Mutating a nanobody against the phage tail tube protein GTA-gp10

The target is the phage tail tube protein GTA-gp10 from Rhodobacterales, possibly a single domain of it: MNSKRGGVTLLVDGTNYDVRVTTNAMVRYQDHSGESFLDGIAALQTSQSDVRRMRNLFWAGVSHIEDMTPEKAGDLMDEVGFAVALEKVSEAAALAFPQPSDGDAVGNGRAAKAAKPKKPTT

The starting nanobody, numbered sequentially along the chain: DVQLVESGGGSVQAGGSLRLSCAASGKTFSIYAMGWFRQAPGKEREGVAAGSFKTGRTYYADSVKGRFTVSLDNAENTVYLQMNSLKPEDTALYYCAASRLALVNWLNERFYAYWGQGTQVTVSS

Predicted structure:
């Protein structure tokens, strides 16, 4: 996890919000919801009727912003729509778990034969 | 709901090629990603290749890099898998999968919501 990476930008009524899935965002999500962030994201992919989970996942991604409550996050979701908000938190989550780009083999094309992480510095 | 229809499976000799396709239909809302998974008899299903309609990035299992190419047609909500230099170990039921969201792991089935019925690929020695 690289907490120094920027998030993704969500534009809401002329204001840019930084959506970012940090270690602390994932911890805040789990403390608030009772499930891990990765379990929540996976459940969202297979069930999209749980509005509480949807708001909690999005809120976690904006929870680093001062005075951001789950209710205020819900208000932002109402402005842009659930689909846009969830896409942004999913993009931020994907950045938190970076993977090599296609065709960019900078030092890490090796050896997850047994699901082991690759040595990065080659 | 999204419906996925695979086609292009069949039998080939080792060293041959096949091209799979999968079209997503049923709604006009965006599909963010599509990918290919495969399951050989008695084995767990594994990710093969995937791509993002949003970014155009593609992802491959190490076992297929250099032999398989995934490509995407945004206008048709369709993913293709060009399979070259096929080996008997590529024999499997190949599934198309789709997500409306970006993925934490592009080759992990737990993150895909929509699935096709599968198309058989058989590679003989």
């Amino acid at each position: 996890m690289n907490s120094k990476r920027g998030g993704v930008t969500l534009l809401v009524d002329g204001t840019n919000y930084d959506v970012r899935v940090t270690t602390n965002a994932m911890v805040r999500y789990q403390d608030h919801s009772g499930e891990s962030f990765l379990d929540g994201i996976a459940a969202l992919q297979t069930s999209q009727s749980d509005v509480r989970r949807m708001r909690n996942l999005f809120w976690a991604g904006v929870s680093h912003i001062e005075d951001m409550t789950p209710e205020k996050a819900g208000d932002l979701m109402d402005e842009v729509g659930f689909a846009v908000a969830l896409e942004k938190v999913s993009e931020a989550a994907a950045l938190a778990f970076p993977q090599p780009s296609d065709g960019d083999a900078v030092g890490n094309g090796r050896a997850a034969k047994a699901a082991k992480p690759k040595k990065p510095t080659t | 709901d999204v419906q996925l229809v695979e086609s292009g499976g069949g039998s080939v000799q080792a060293g041959g090629s096949l091209r799979l396709s999968c079209a997503a239909s049923g709604k006009t809302f965006s599909i963010y990603a599509m990918g290919w998974f495969r399951q050989a008899p008695g084995k767990e299903r594994e990710g093969v290749a995937a791509g993002s309609f949003k970014t155009g990035r593609t992802y491959y299992a190490d076992s297929v890099k250099g032999r398989f190419t995934v490509s995407l047609d945004n206008a048709e909500n369709t993913v293709y898998l060009q399979m070259n230099s096929l080996k008997p170990e590529d024999t499997a039921l190949y599934y198309c999968a789709a997500s409306r969201l970006a993925l934490v792991n592009w080759l992990n089935e737990r993150f895909y919501a929509y699935w096709g019925q599968g198309t058989q690929v058989t590679v003989s020695s």

Every structure here, and every effect of a mutation, comes from computer prediction rather than measurement.

Step 1. We begin by mutating the binder's Tyr32 to Ser and Tyr112 to Gly. Tyr32, in CDR1, lies against the target's helical Glu87 and Glu91 and hydrogen-bonds to the latter. Tyr112, in CDR3, has no stable contact. Computed binding goes down sharply, and we keep the starting design as the incumbent, our best so far. The mutant cannot be placed on the target with confidence. Serine is probably too short to stand in for tyrosine, and glycine may loosen CDR3, but we cannot separate the two effects.

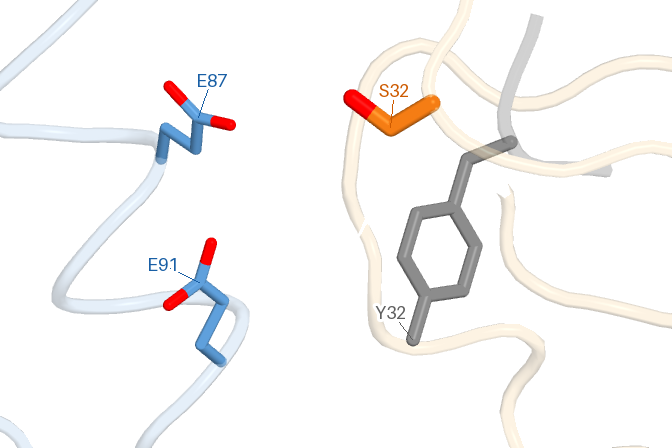
Tyr32 to Ser beside the target's Glu87 and Glu91, with the old side chain gray, the new one orange and target residues blue. Only one of the repeated predictions is pictured each time, with dashes for its possible hydrogen bonds; a bond that most other predictions lack is treated as absent in the text.

Step 2. Now we mutate CDR3: Leu103 to His, Val104 to Tyr and Tyr114 to Trp. Val104 nestles against the target's Leu38, Ala93 and Phe97, with a backbone hydrogen bond to its Gln99. Leu103 grazes the target's Ala94, and Tyr114 has no steady partner. This variant ranks worse, so we drop it. His103 remains marginal and Trp114 finds no partner. Tyr104 keeps Leu38 and Phe97 but loses Ala93 and the backbone bond as the binder shifts. Perhaps the ring is too large for this hydrophobic patch.

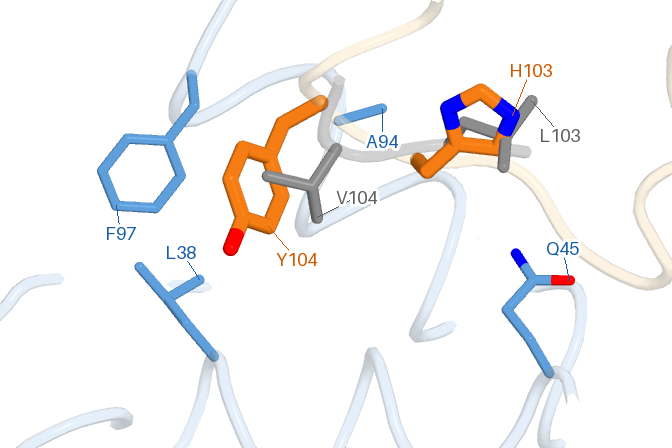
Val104 to Tyr and Leu103 to His near the target's Leu38, Gln45, Ala94 and Phe97, with the old binder overlaid on the new pose.

Step 3. Staying in CDR3, we take Leu101 to Gly and Val104 to Thr. Leu101 touches the target's Leu44, Gln45, Leu86 and Ser90, all helical, while Val104 occupies the patch we just met. The calculation strongly disfavors the pair, and the incumbent stands. The binder adopts a different pose, with Gly101 making only a backbone hydrogen bond to the target's Gln45. Thr104 keeps valine's packing partners, though not its backbone bond. Losing leucine's hydrophobic bulk is the likelier cause.

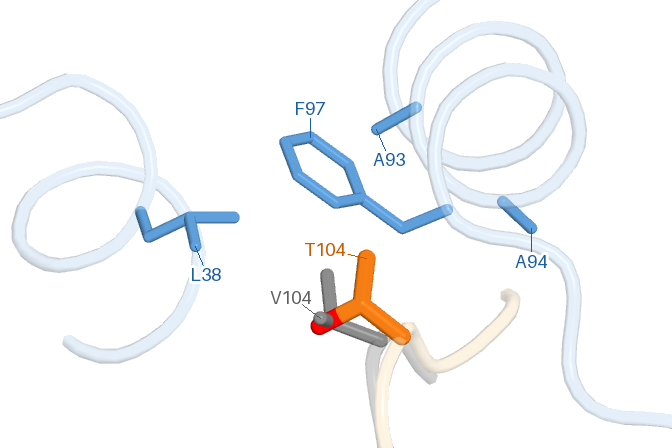
Val104 to Thr among the target's Leu38, Ala93, Ala94 and Phe97, with the old binder overlaid on the new pose.

Step 4. Next come Ser99 to Ala and Arg110 to Lys, both in CDR3. The serine hydrogen-bonds to the target's Gln45, and the arginine forms a salt bridge with its Asp39. Computed binding goes up, and this becomes the incumbent. Ala99 only brushes Gln45, while Lys110 keeps the salt bridge and adds contact with the target's Ala42. In the shifted pose, the binder's Arg100 meets the target's Gln45 and Gln48, bonding to Gln45 through the backbone. That reseating may outweigh the lost serine bond, though we cannot credit either mutation alone.

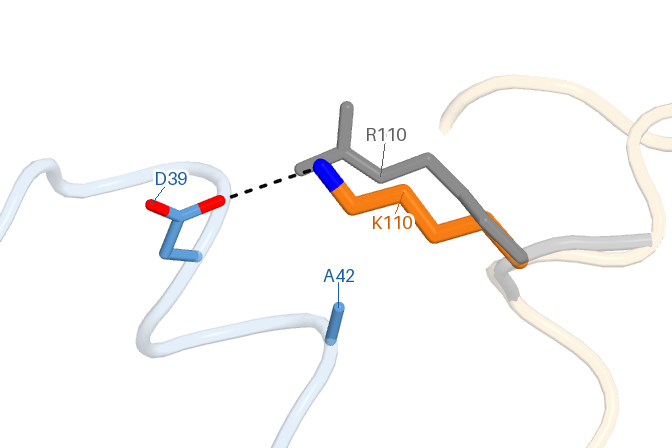
Arg110 to Lys by the target's Asp39 and Ala42, with the old binder overlaid on the new pose.

Step 5. We try Tyr32 to Phe, Arg57 to Lys and Leu101 to Ile. Tyr32 still holds the two target glutamates, and Arg57, in CDR2, rests on the target's Ser101. Leu101 now contacts the target's Leu44, Leu86, Glu87 and Ser90, with a backbone bond to Gln45. The result ranks far worse and is set aside. Lys57 gains a salt bridge to the target's Asp104, but Phe32 has no stable contact and Ile101 retains only Leu44 and Gln45. The binder's Ala102 also loses its backbone bond to Ser90. Tyrosine's hydroxyl and leucine's branching pattern may both matter here.

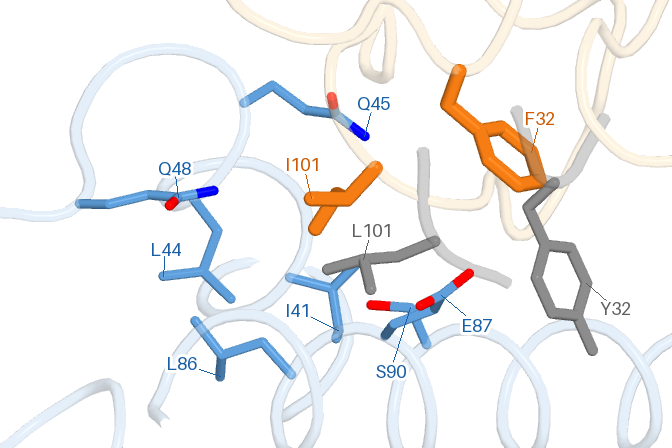
Leu101 to Ile and Tyr32 to Phe, with target residues including Leu44, Gln45, Leu86, Glu87 and Ser90.

Step 6. Here we have a single mutation, Tyr112 to Trp, at a CDR3 position with no steady target contact. The calculation favors it, and we carry it forward. Trp112 makes no stable contact either, but the pose moves. The binder's Leu103 gains a backbone bond to the target's Gln99, and its Asn105 and Leu107 reach the target's Pro100, while Val104 slips off Leu38 and Arg100 packs less against Gln45. The effect looks indirect, with the larger ring perhaps bracing CDR3.

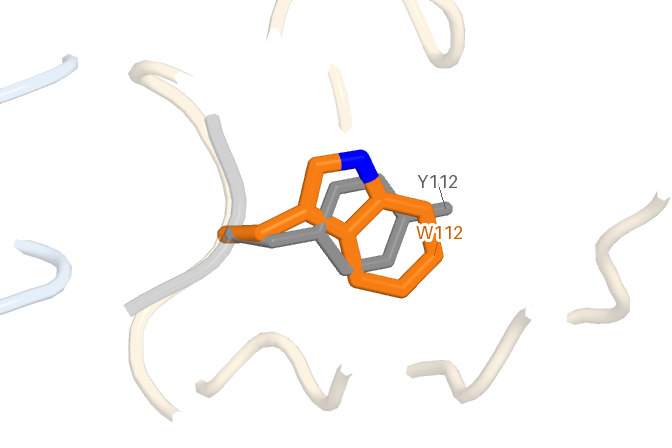
Tyr112 to Trp, with the old binder overlaid on the new pose and no target residue near enough to draw.

Step 7. We mutate Thr55 to Asp in CDR2, where the threonine has no lasting contact with the target. Computed binding is essentially unchanged, so the incumbent stays. Although the pose shifts, Asp55 finds no partner, which probably explains why its charge matters so little.

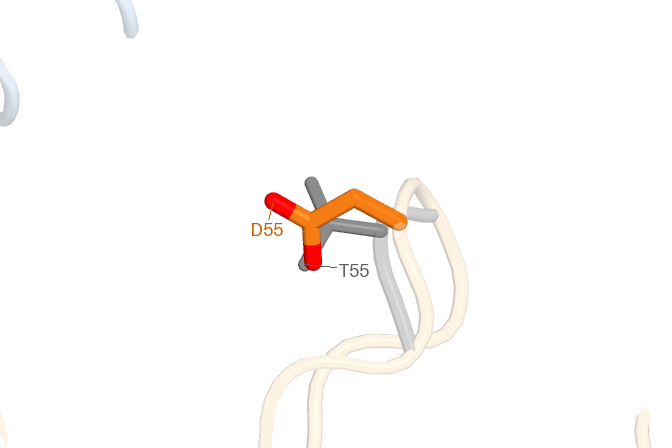
Thr55 to Asp, with no target residue close enough to show.

Step 8. Thr55 to Asp returns, now with Leu103 to Pro and Trp106 to Tyr in CDR3. Thr55 has no partner, while Leu103 and Trp106 each make a backbone hydrogen bond to the target's Gln99. This combination ranks better, and all three mutations enter the incumbent. Asp55 is still unengaged, and Pro103 gives up its bond for glancing contacts. Tyr106 keeps its bond and also leans against Gln99. The binder's Val104 regains the target's Leu38 and framework Lys65 reaches the target's Ser101, though Asn105 leaves Pro100. Since Asp55 alone was neutral, the gain probably comes from CDR3, where proline may stiffen the loop and tyrosine may fit more snugly.

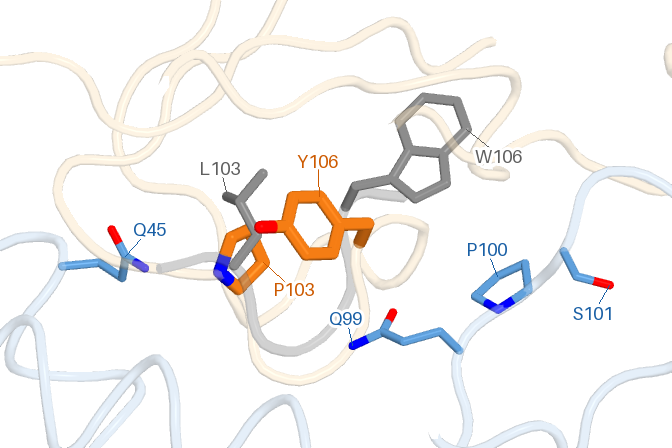
Trp106 to Tyr and Leu103 to Pro near the target's Gln45, Gln99, Pro100 and Ser101.

Step 9. We turn to Tyr32 to Thr, Ala99 to Lys and Phe111 to Tyr. Tyr32 sits on the target's glutamate pair, and Ala99 skims its Gln45. Phe111, in CDR3, contacts the target's Ala42 and makes a backbone bond to Gln45. Computed binding goes down a long way, and we discard the variant. Thr32 loses the glutamates, Lys99 stays marginal, and Tyr111 keeps only Ala42. The binder's Arg100 lets go of Gln45 and Gln48. New backbone bonds between CDR2 and the target's Asp102 and Ala105 apparently cannot make up for those losses.

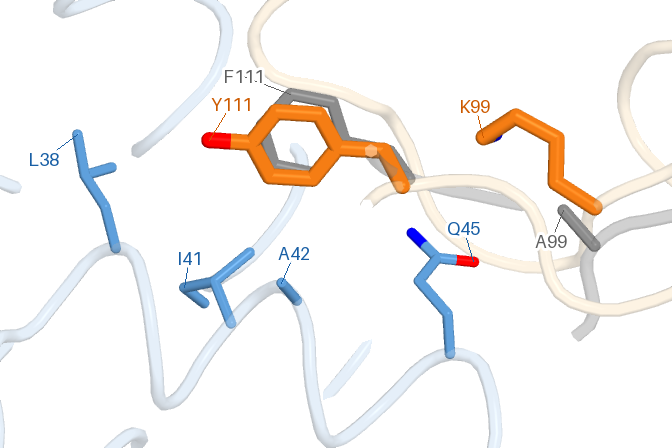
Phe111 to Tyr and Ala99 to Lys beside the target's Leu38, Ile41, Ala42 and Gln45.

Step 10. Now we pair Tyr32 to Pro with Arg100 to Ala. The tyrosine engages the target's Glu87 and Glu91, while the CDR3 arginine touches its Gln48 and makes a backbone bond to Gln45. The pair is heavily disfavored by the calculation and goes no further. Ala100 preserves that bond and lies against Gln45, but no longer reaches Gln48. Pro32 has no steady contact. As with the earlier replacements at 32, the missing tyrosine is a likely cause, though arginine's reach may count too.

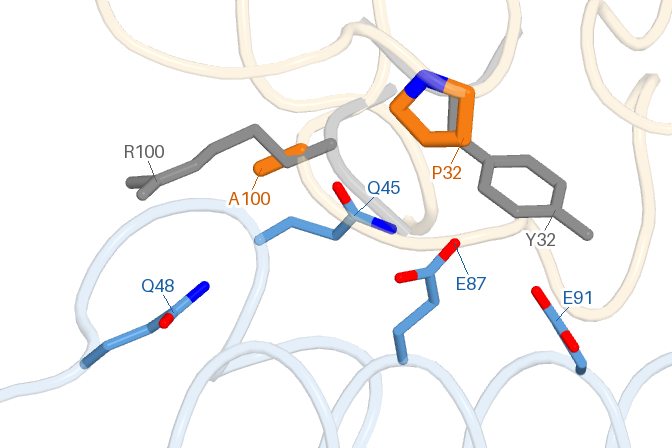
Arg100 to Ala and Tyr32 to Pro, with the target's Gln45, Gln48, Glu87 and Glu91.

Step 11. We mutate Tyr59 to Trp in CDR2, where the tyrosine rests against the target's loop residue Gln99. The variant ranks about level with the incumbent, which we keep. Trp59 instead contacts and hydrogen-bonds to the target's Asp102, seemingly an even trade between two parts of the same loop.

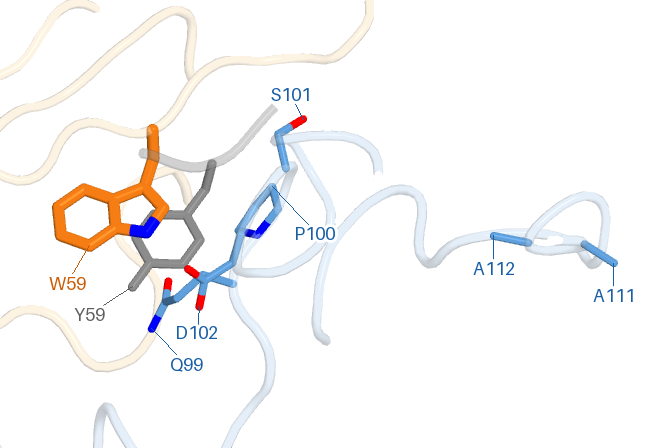
Tyr59 to Trp near the target's Gln99, Pro100, Ser101, Asp102, Ala111 and Ala112.

Step 12. The mutations are Arg57 to Tyr, Ala102 to Ile and Tyr114 to Gly. Arg57 now touches the target's Ala111, and Tyr114 grazes its Gln45. Ala102, in CDR3, sits against the target's Ser90 and Glu91, with a backbone bond to Ser90. Computed binding goes down, leaving the incumbent in place. Tyr57 moves to the target's Ala112, and Gly114 has no stable contact. Ile102 adds the target's Ala94 but loses the backbone bond, and the binder's Tyr32 comes off both glutamates. The bulkier isoleucine may be wedging the binder away from this helix.

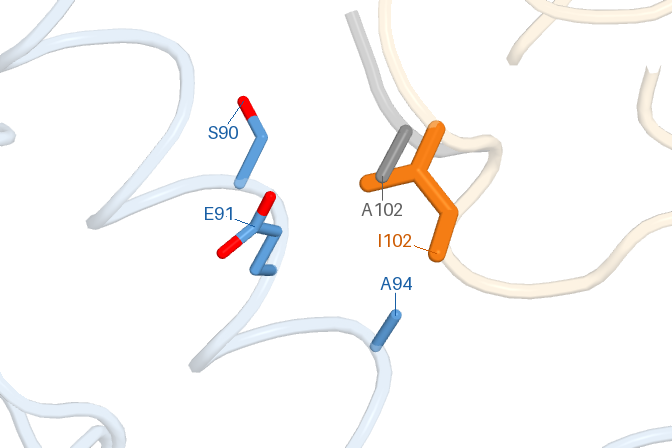
Ala102 to Ile against the target's Ser90, Glu91 and Ala94.

Step 13. We repeat Ala102 to Ile, this time with Lys110 to Met. The alanine lies on the target's Ser90 and Glu91, and the lysine pairs with its Asp39 and touches its Ala42. The design ranks much worse and is not kept. Once more Ile102 reaches Ala94 without the Ser90 bond, and the binder's Tyr32 loses Glu91, which supports the crowding idea. Met110 contacts the target's Leu38 and Ala42, but being neutral it cannot form the salt bridge, a probable further cost.

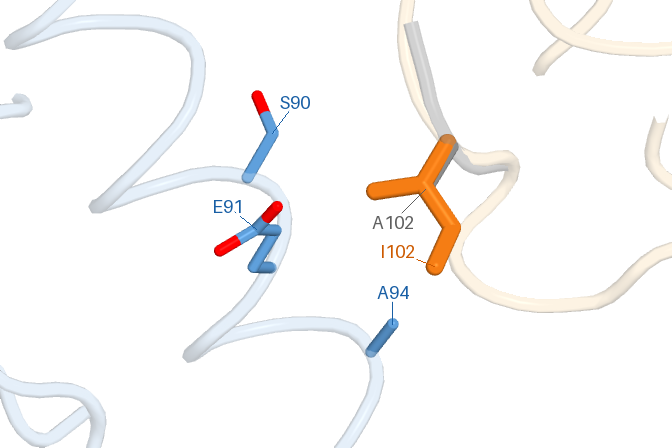
Ala102 to Ile by the target's Ser90, Glu91 and Ala94, with the old binder overlaid on the new pose.

Step 14. In CDR3 we change Arg100 to Lys, Leu107 to Val and Ala113 to Asn. On the target, Arg100 engages Gln45 and Gln48, Leu107 touches Pro100, and Ala113 lies against Gln45 and Thr46. Computed binding goes down steeply, so the incumbent holds. Lys100 keeps only the backbone bond to Gln45, Val107 loses Pro100, and Asn113 gives up Thr46 while bonding to Gln45's backbone. The shift also breaks the salt bridge from the binder's Lys54 to the target's Glu91. Several modest losses probably add up.

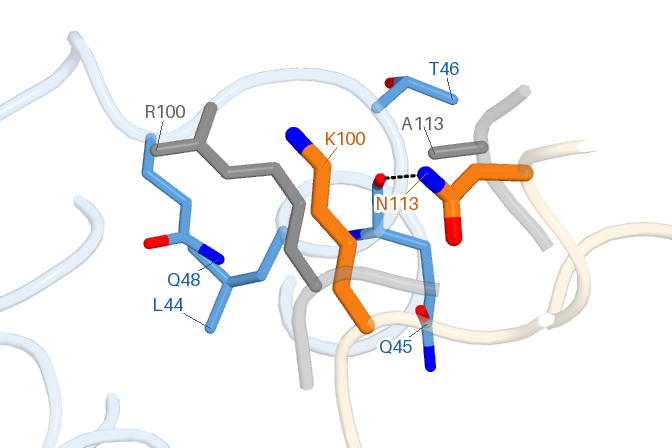
Arg100 to Lys and Ala113 to Asn near the target's Leu44, Gln45, Thr46 and Gln48.

Step 15. We take Thr58 to Met, Ala99 to Gln and Leu101 to Thr. Thr58, in CDR2, grazes the target's Ala114, and Ala99 brushes its Gln45. Leu101 fits against the target's Leu44, Leu86 and Ser90, with a backbone bond to Gln45. The calculation disfavors this set by a wide margin, and we leave it behind. Met58 remains peripheral. The new glutamine and threonine both hydrogen-bond to the target's Gln45, but Thr101 loses both target leucines, and the binder's Arg100, Ala102 and Phe111 lose their backbone bonds. New polar contacts seem a poor substitute for a well-seated leucine.

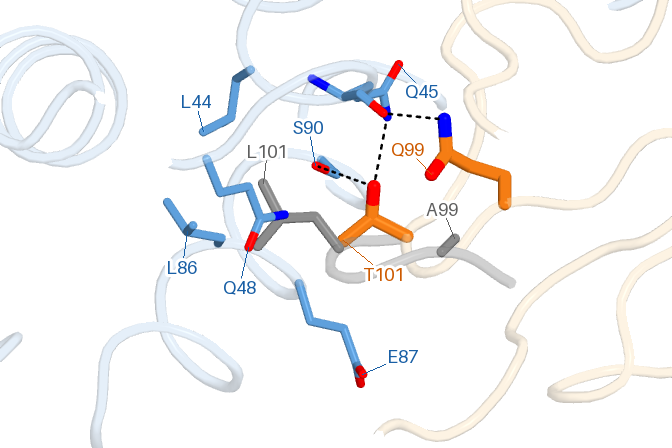
Leu101 to Thr and Ala99 to Gln, with the target's Leu44, Gln45, Gln48, Leu86, Glu87 and Ser90.

The best design overall is the incumbent from step 8, which ranks far better than the start and has a confidently predicted interface. It carries Thr55 to Asp, Ser99 to Ala, Leu103 to Pro, Trp106 to Tyr, Arg110 to Lys and Tyr112 to Trp.

Its sequence is: DVQLVESGGGSVQAGGSLRLSCAASGKTFSIYAMGWFRQAPGKEREGVAAGSFKDGRTYYADSVKGRFTVSLDNAENTVYLQMNSLKPEDTALYYCAAARLAPVNYLNEKFWAYWGQGTQVTVSS

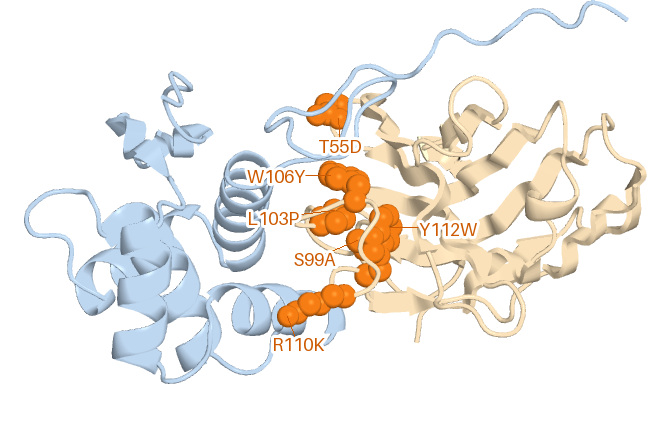
The final complex, with the target pale blue, the binder pale orange and the side chains that differ from the start as orange spheres.

So what does this target want? Most mutations came in groups, so individual preferences are inferences. The predictions favor a CDR3 that lies close along the target's helices, with backbone bonds to Gln45 and Ser90 and to the loop residue Gln99. They favor leucine at binder position 101 against the target's Leu44 and Leu86, a small alanine at 102, and compact valine at 104 against the target's Leu38, Ala93 and Phe97. The target's acidic residues suit Tyr32 and Lys54 opposite Glu87 and Glu91, and a positive charge at 110 opposite Asp39.

Around that core, the calculation favors the binder's Arg100 reaching the target's Gln48, Tyr106 and Leu107 along the target's Gln99 and Pro100, and Phe111 and Ala113 against the helix bearing Gln45. Trp112, and possibly Pro103, seem to help by shaping CDR3, while positions 55 and 59 tolerate the changes we tried. The predictions argue against replacing Tyr32 or Leu101, even conservatively, against adding bulk at 102 or 104, and against removing the charge at 110.